# Shaping a minibinder for a Legionella PAS domain protein

The target is a PAS domain-containing protein from Legionella pneumophila.

Target sequence: MRDPEISLLDHLPGYIGWKDLNRHYVGANKALLELKGFRHVEELAGKTDEELSPWAIEENKLFQQQDFHVINGEKVATVHFNAKTSEVFLLEKCSLTDQNNQVTGLIYHYHIPARLKQVAVIKSL

Starting binder sequence: MKHKKLVVDLVYVDDKRVRGTIIIENDDLDEMDDEEKEELVQEAHDFLVELTGLSWEIISMRVLN

The two are predicted to dock like this:
């Protein structure tokens, strides 16, 4: 049913999404679809973060800036730390390129790390 | 307006094309002094270093809601 290569991404930990040069979603792994409340990629495809979450104005501005940097050949890593819960998330963004090394979009992966291990490391600092 | 996020922008010390970001979500940010915020930033910075294996220079800090 799904492309076999896309189905492999469902076995990776974390949330994976990818967008074209206009920041329209092209795809996502199952975990990201479920996080966003979707059952099928067609509910996500063709939309931007601003269309999916119009209320998240400041967060969307941050993502626009990061996506712009990545499309221009930079790499982005983000650590999201919730000090109240001691949860830590890692978000990484990379450009997608064609066979001529031309940027065609971007892919991101964010990771909900093992809570007990991450919490212990944070608290010891 | 109540601020809930402290956002820190960083660059890799040896290549400014490699960017880092720290987002610290905390409902009590407006009640924290600079020393408390610096401790949170240092903890998150050390985590970024550990996860990436890179050294990071802070270039800006701002608060958001």
């Amino acid at each position: 049913m799904r492309d076999p290569e896309i189905s492999l991404l469902d076995h990776l930990p974390g949330y994976i999404g990818w967008k074209d040069l206009n920041r329209h979603y092209v795809g996502a792994n199952k975990a990201l679809l479920e996080l966003k409340g979707f059952r099928h990629v067609e509910e996500l495809a063709g939309k931007t973060d601003e269309e999916l979450s119009p209320w998240a104005i400041e967060e969307n501005k941050l993502f626009q800036q990061q996506d712009f940097h990545v499309i221009n050949g930079e790499k982005v890593a983000t650590v999201h730390f919730n000090a109240k819960t001691s949860e830590v998330f890692l978000l990484e963004k990379c450009s997608l390129t064609d066979q001529n090394n031309q940027v065609t979009g971007l892919i991101y992966h964010y990771h909900i790390p093992a809570r007990l291990k991450q919490v212990a490391v944070i608290k010891s600092l | 307006m109540k601020h809930k996020k402290l956002v820190v922008d960083l660059v890799y010390v040896d290549d400014k094309r490699v960017r880092g970001t720290i987002i610290i979500e905390n409902d009590d940010l407006d009640e924290m002094d600079d020393e408390e915020k610096e401790e949170l930033v240092q903890e998150a910075h050390d985590f970024l270093v550990e996860l990436t294996g890179l050294s990071w220079e802070i270039i800006s800090m701002r608060v958001l809601n």

All structures and effects on binding described here come from computed models of the complex, not from measurements.

## The binder's helix and strands

The first variant, p.Glu50Lys, reverses a charge on the binder's helix, where Glu50 has no consistent contact with the target. In the prediction, it looks like a step backward from the starting design. The variant cannot be placed reliably on the target, and the contacts do not explain the loss.

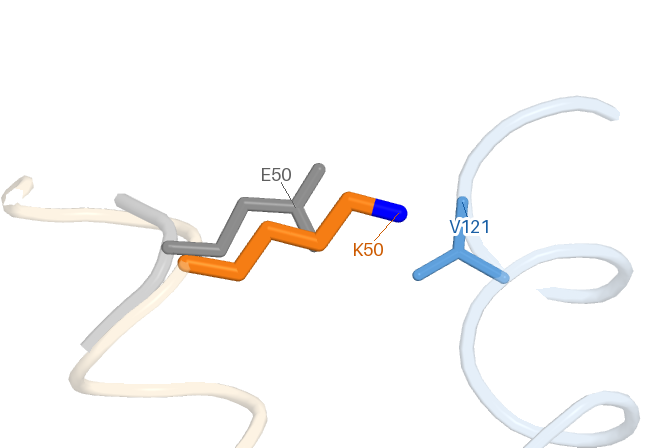
The p.Glu50Lys variant is laid onto the earlier design's pose near target Val121, with the old side chain gray, the new one orange and the target's residues blue. In every panel, a dashed line is a polar contact in that particular model; some don't hold up in repeat predictions, and the text doesn't count them.

The replacement p.Arg19Val lies in the binder's second strand. Arg19 rests against target His69 and Glu74, forms a salt bridge with the latter, and shares backbone hydrogen bonds with target Lys75 and Ala77. Binding is expected to decrease relative to the starting design. No dependable complex emerges, and a short, nonpolar valine is probably a poor partner for the target's histidine and glutamate.

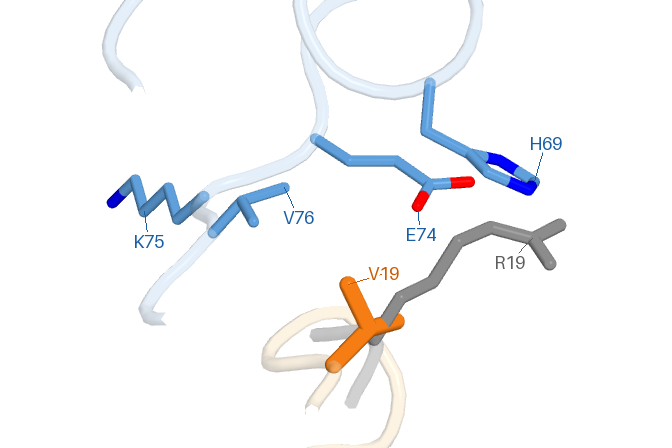
The p.Arg19Val replacement is shown with target His69, Glu74, Lys75 and Val76.

Further along that strand, p.Ile23Asn puts an amide in place of a hydrocarbon. Ile23 nestles against target Leu62, Thr78 and His80, while its backbone pairs with target Val79 and Phe81. Predicted affinity comes out far behind that of the starting design. The new contacts are uncertain, but asparagine would likely shed water here without finding hydrogen bonds to repay the cost.

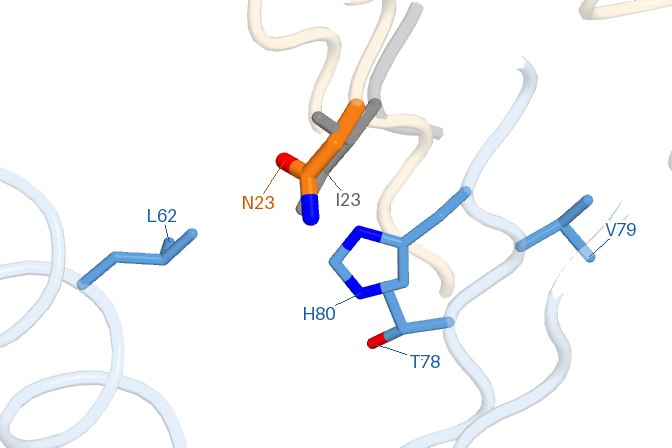
The p.Ile23Asn replacement appears among target Leu62, Thr78, Val79 and His80.

In the binder's third strand, p.Arg62Met removes the charge from a residue that only grazes target Leu62 and Gln65. The modelled variant looks like a setback. It has no well-defined position on the target, and such faint original contacts offer little explanation.

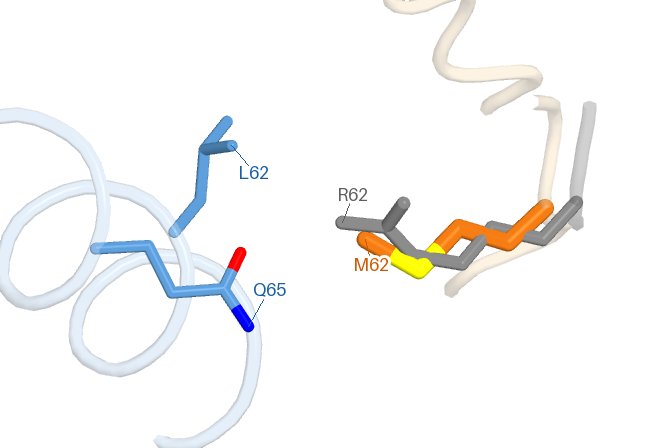
The binder's p.Arg62Met replacement is drawn beside target Leu62 and Gln65.

The variant p.Arg17His alters the loop leading into the binder's second strand. Arg17 hydrogen-bonds to the backbone of target Gly73, and its own backbone pairs with target Lys75. Binding is predicted to weaken relative to the starting design. The bound arrangement is unresolved, though histidine, shorter and mostly neutral, may lack the reach and charge that suit this target loop.

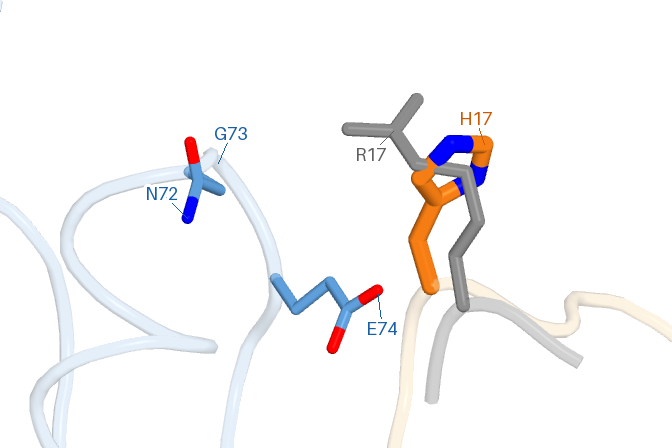
The p.Arg17His replacement is shown with target Asn72, Gly73 and Glu74.

In the middle of the second strand, p.Thr21Ile keeps a branched side chain but makes it larger and nonpolar. Binder Thr21 touches target Thr78 and makes backbone hydrogen bonds with target Ala77 and Val79. Computed affinity falls behind that of the starting design. With no trustworthy complex to inspect, either the added bulk or the missing hydroxyl could be responsible.

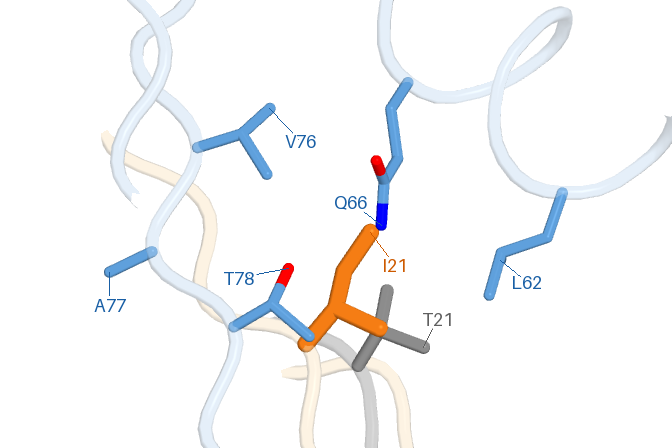
The p.Thr21Ile replacement appears with target Leu62, Gln66, Val76, Ala77 and Thr78.

With p.Arg19Gln, a neutral polar residue takes the place of the binder arginine that meets target His69 and Glu74. This looks like a loss in predicted binding. The model does not settle on a placement, and the result suggests that a flexible amide cannot stand in for the arginine's packing and polar interactions.

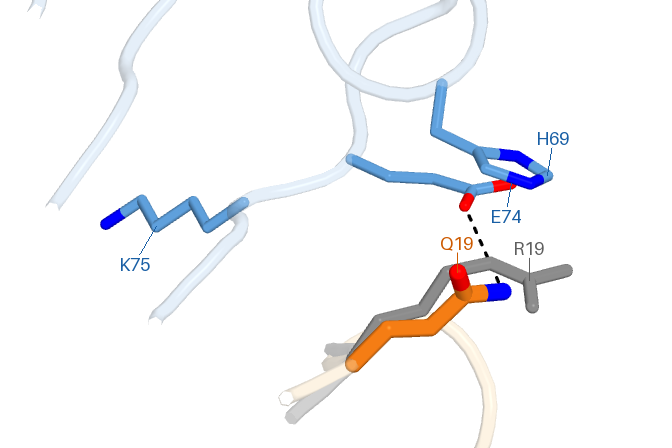
The p.Arg19Gln replacement is drawn with target His69, Glu74 and Lys75.

On the binder's helix, p.Leu48Trp enlarges a residue that leans on target Val79. Binding is expected to drop below that of the starting design. The new contacts cannot be assigned with confidence, but the indole ring may be too large for the space that leucine fills.

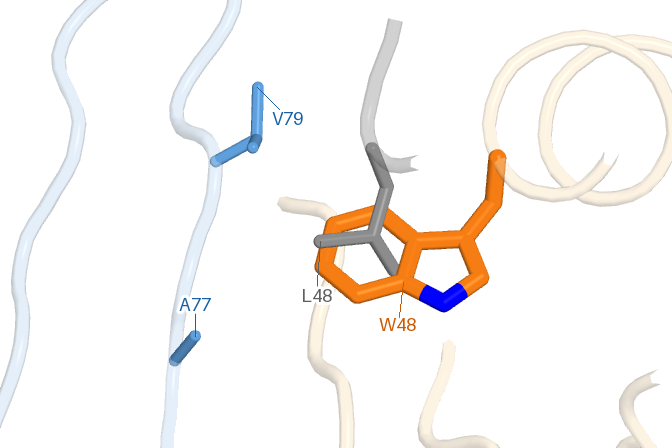
The p.Leu48Trp replacement is shown beside target Ala77 and Val79.

The variant p.Ile23Leu moves a branch in the binder side chain that lies against target Leu62, Thr78 and His80. Its predicted affinity trails that of the starting design, and no reliable bound structure results. Taken with the larger loss for asparagine, this suggests that both hydrophobicity and shape matter. Isoleucine branches at the β-carbon, a feature that generally favors strands.

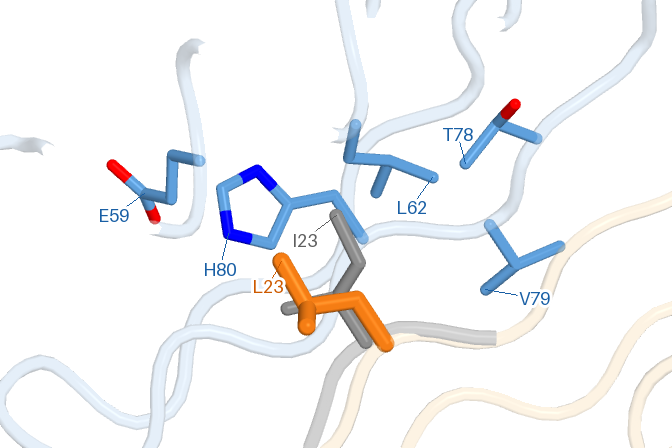
The p.Ile23Leu replacement appears among target Glu59, Leu62, Thr78, Val79 and His80.

## Around the target's Glu74 loop and adjoining strand

The replacement p.Arg19Asn puts a short amide where binder Arg19 contacts target His69 and pairs its charge with target Glu74. In the model, it looks like a step down from the starting design. Its placement is uncertain, and like glutamine it may offer too little surface to engage these target residues well.

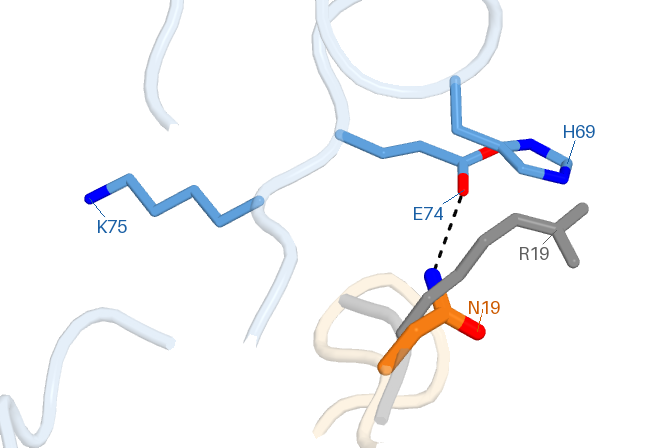
The p.Arg19Asn replacement is shown with target His69, Glu74 and Lys75.

In p.Arg17Leu, a hydrocarbon replaces the binder side chain that reaches the backbone of target Gly73. Binding is expected to decrease, so the starting sequence remains the best design so far. No convincing complex is obtained. Leucine has neither a side-chain hydrogen-bond donor nor a positive charge, a plausible handicap beside the acidic target Glu74.

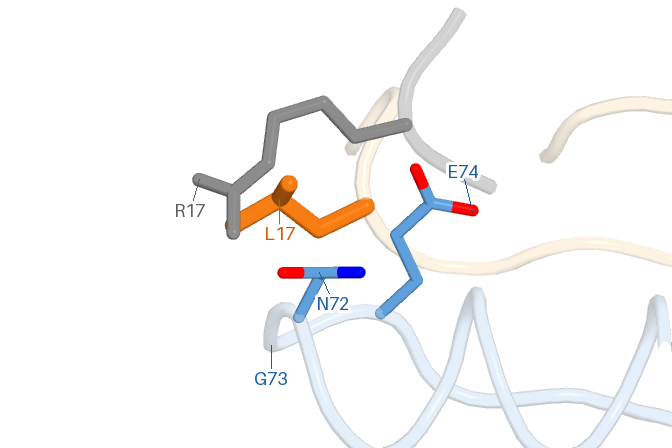
The p.Arg17Leu replacement is drawn with target Asn72, Gly73 and Glu74.

The variant p.Phe47Tyr adds a hydroxyl to a ring on the binder's helix that lies against target Val79 and Val88. Its predicted affinity comes out far ahead, and it becomes the best design so far, with Tyr47 carried forward. The tyrosine contacts target Phe81, Val88 and Leu116, while binder Arg17 gains a hydrogen bond to the backbone of target Asn72. The hydroxyl shows no hydrogen bond to the target, so the benefit may come from a better seating of the ring among hydrophobic neighbors.

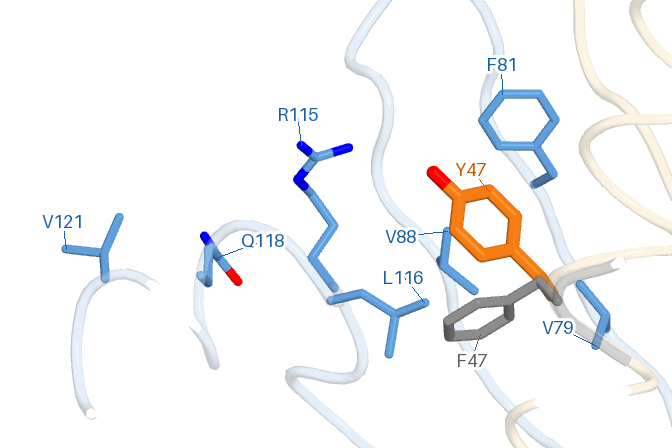
The p.Phe47Tyr replacement appears with target residues including Val79, Phe81, Val88 and Leu116.

On this background, p.Arg17Tyr brings an aromatic ring into the binder's loop. Arg17 now hydrogen-bonds to the backbones of target Asn72 and Gly73, touches target Glu74 and pairs with the main chain of target Lys75. The prediction looks like a large step backward from the best design so far. Tyrosine keeps the Glu74 and Lys75 contacts but loses the bonds to Asn72 and Gly73. A rigid, neutral ring seems a poor substitute for a flexible, positively charged chain.

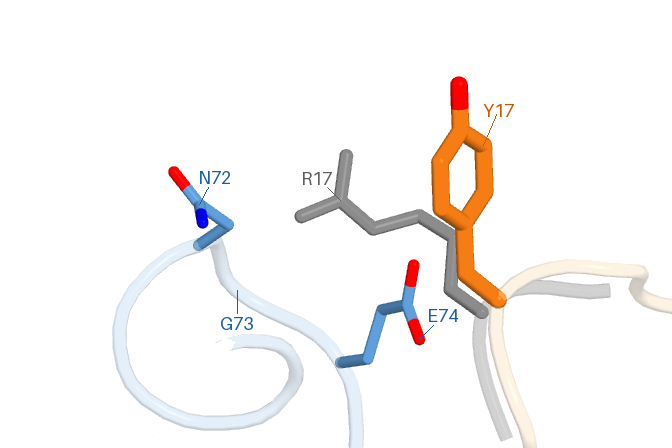
The p.Arg17Tyr replacement is shown beside target Asn72, Gly73 and Glu74.

The variant p.Arg19His places an imidazole where binder Arg19 rests on target His69 and forms its salt bridge with target Glu74. Binding is expected to increase relative to the best design so far, and His19 is kept alongside Tyr47. The salt bridge disappears, but histidine hydrogen-bonds to both target residues, lies against them and target Val76, and preserves the backbone pairing. Binder Val18 also gains contact with target Lys75. A compact polar ring apparently combines packing and hydrogen bonding in a way that valine and the amides do not, although those were tried without Tyr47.

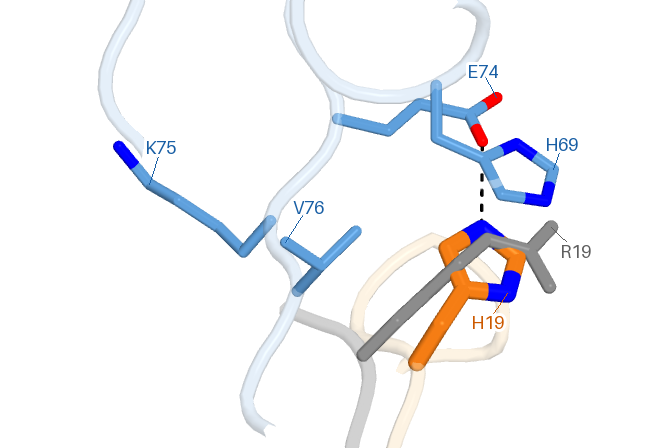
The p.Arg19His replacement is drawn with target His69, Glu74, Lys75 and Val76.

The replacement p.Ile22Leu reshapes a residue of the binder's second strand that only brushes target Val79. Computed affinity comes out ahead of the best design so far, so Leu22 joins His19 and Tyr47. Leucine makes the same marginal contact, which leaves the gain unexplained. An adjustment of packing within the binder is one possibility.

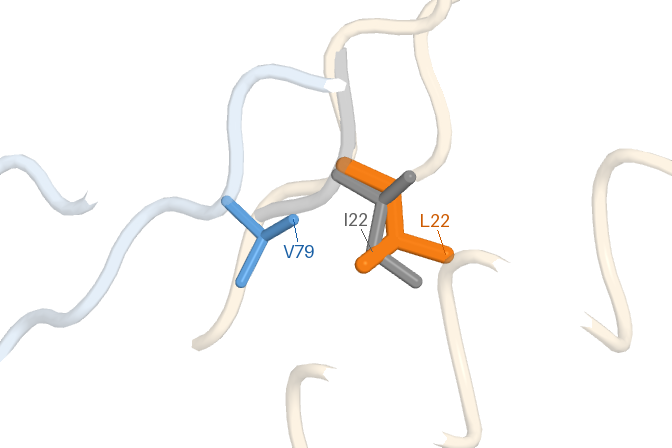
The p.Ile22Leu replacement is shown near target Val79.

With p.Arg17Lys, one basic residue replaces another. At this stage, binder Arg17 lies against target Glu74, forms a salt bridge with it and pairs with the backbone of target Lys75. The predicted effect looks like a wash, and arginine stays. Lysine retains the packing and backbone pairing without the salt bridge. Given the losses with histidine, leucine and tyrosine, a long, positively charged side chain may matter more than that particular bond.

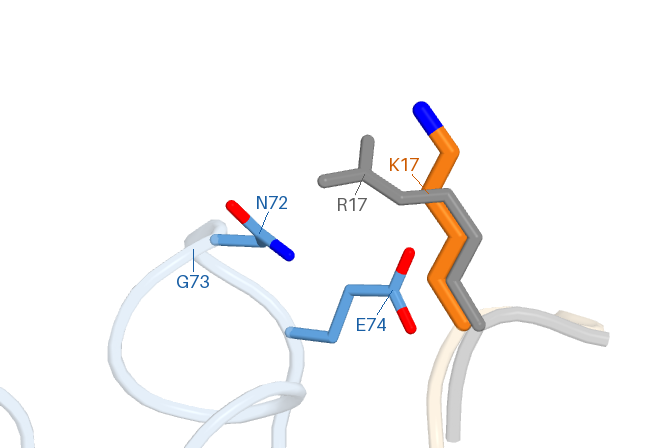
The p.Arg17Lys replacement appears with target Asn72, Gly73 and Glu74.

## The third strand and the target's helix

The variant p.Leu64Met puts an unbranched side chain in the binder's third strand, where Leu64 touches Glu58 on a target helix. Binding is expected to stay about level with the best design so far, and leucine is retained. Methionine reaches target Glu59 as well as Glu58, and binder Leu51 picks up a contact with target Leu90. These additions may be too superficial to repay the cost of ordering a more flexible chain.

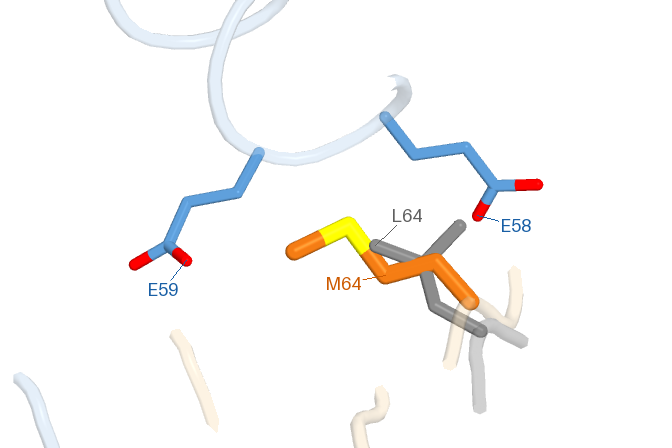
The p.Leu64Met replacement is drawn beside target Glu58 and Glu59.

## The interface as a whole

The best design overall is p.Arg19His + p.Ile22Leu + p.Phe47Tyr. It is predicted to bind far better than the starting design, and its interface is modelled with confidence.

Final binder sequence: MKHKKLVVDLVYVDDKRVHGTLIIENDDLDEMDDEEKEELVQEAHDYLVELTGLSWEIISMRVLN

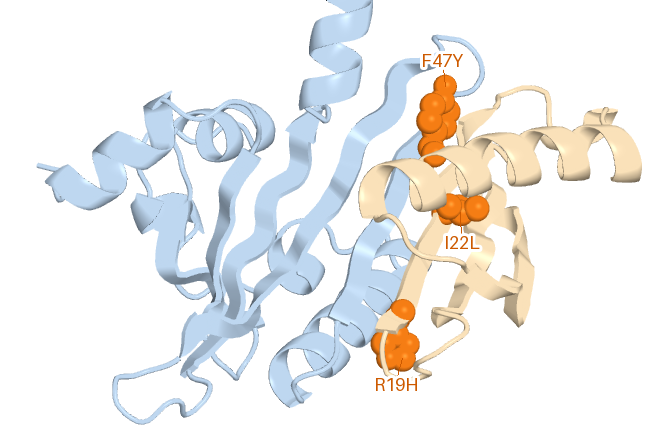
The whole final complex shows the target in pale blue and the binder in pale orange, with the side chains of p.Arg19His + p.Ile22Leu + p.Phe47Tyr as orange spheres.

The predictions favor a binder that pairs its backbone, through positions 17, 19, 21, 23 and 25, with the target segment from Lys75 to Ala83. Along this edge, binder position 17 suits arginine or lysine beside target Glu74, and position 19 does best with a histidine that hydrogen-bonds to target His69 and Glu74. Position 21 favors the small, polar threonine, which in the final model bonds to target Gln66. Position 23 favors the β-branched, hydrophobic isoleucine against target Leu62, Thr78 and His80.

The binder's helix supplies further packing, with tyrosine preferred at 47, against target Val79, Phe81 and Val88 in the final model, and leucine at 48 against target Val79. The models also prefer binder Leu22, Glu50 and Arg62 to the alternatives tried, although direct contacts do not show why.

Among the replacements tried, the predictions argue most strongly against asparagine at binder position 23 and tyrosine at 17. They also discourage histidine or leucine at 17, valine or an amide at 19, isoleucine at 21, leucine at 23 and a ring as large as tryptophan's at 48.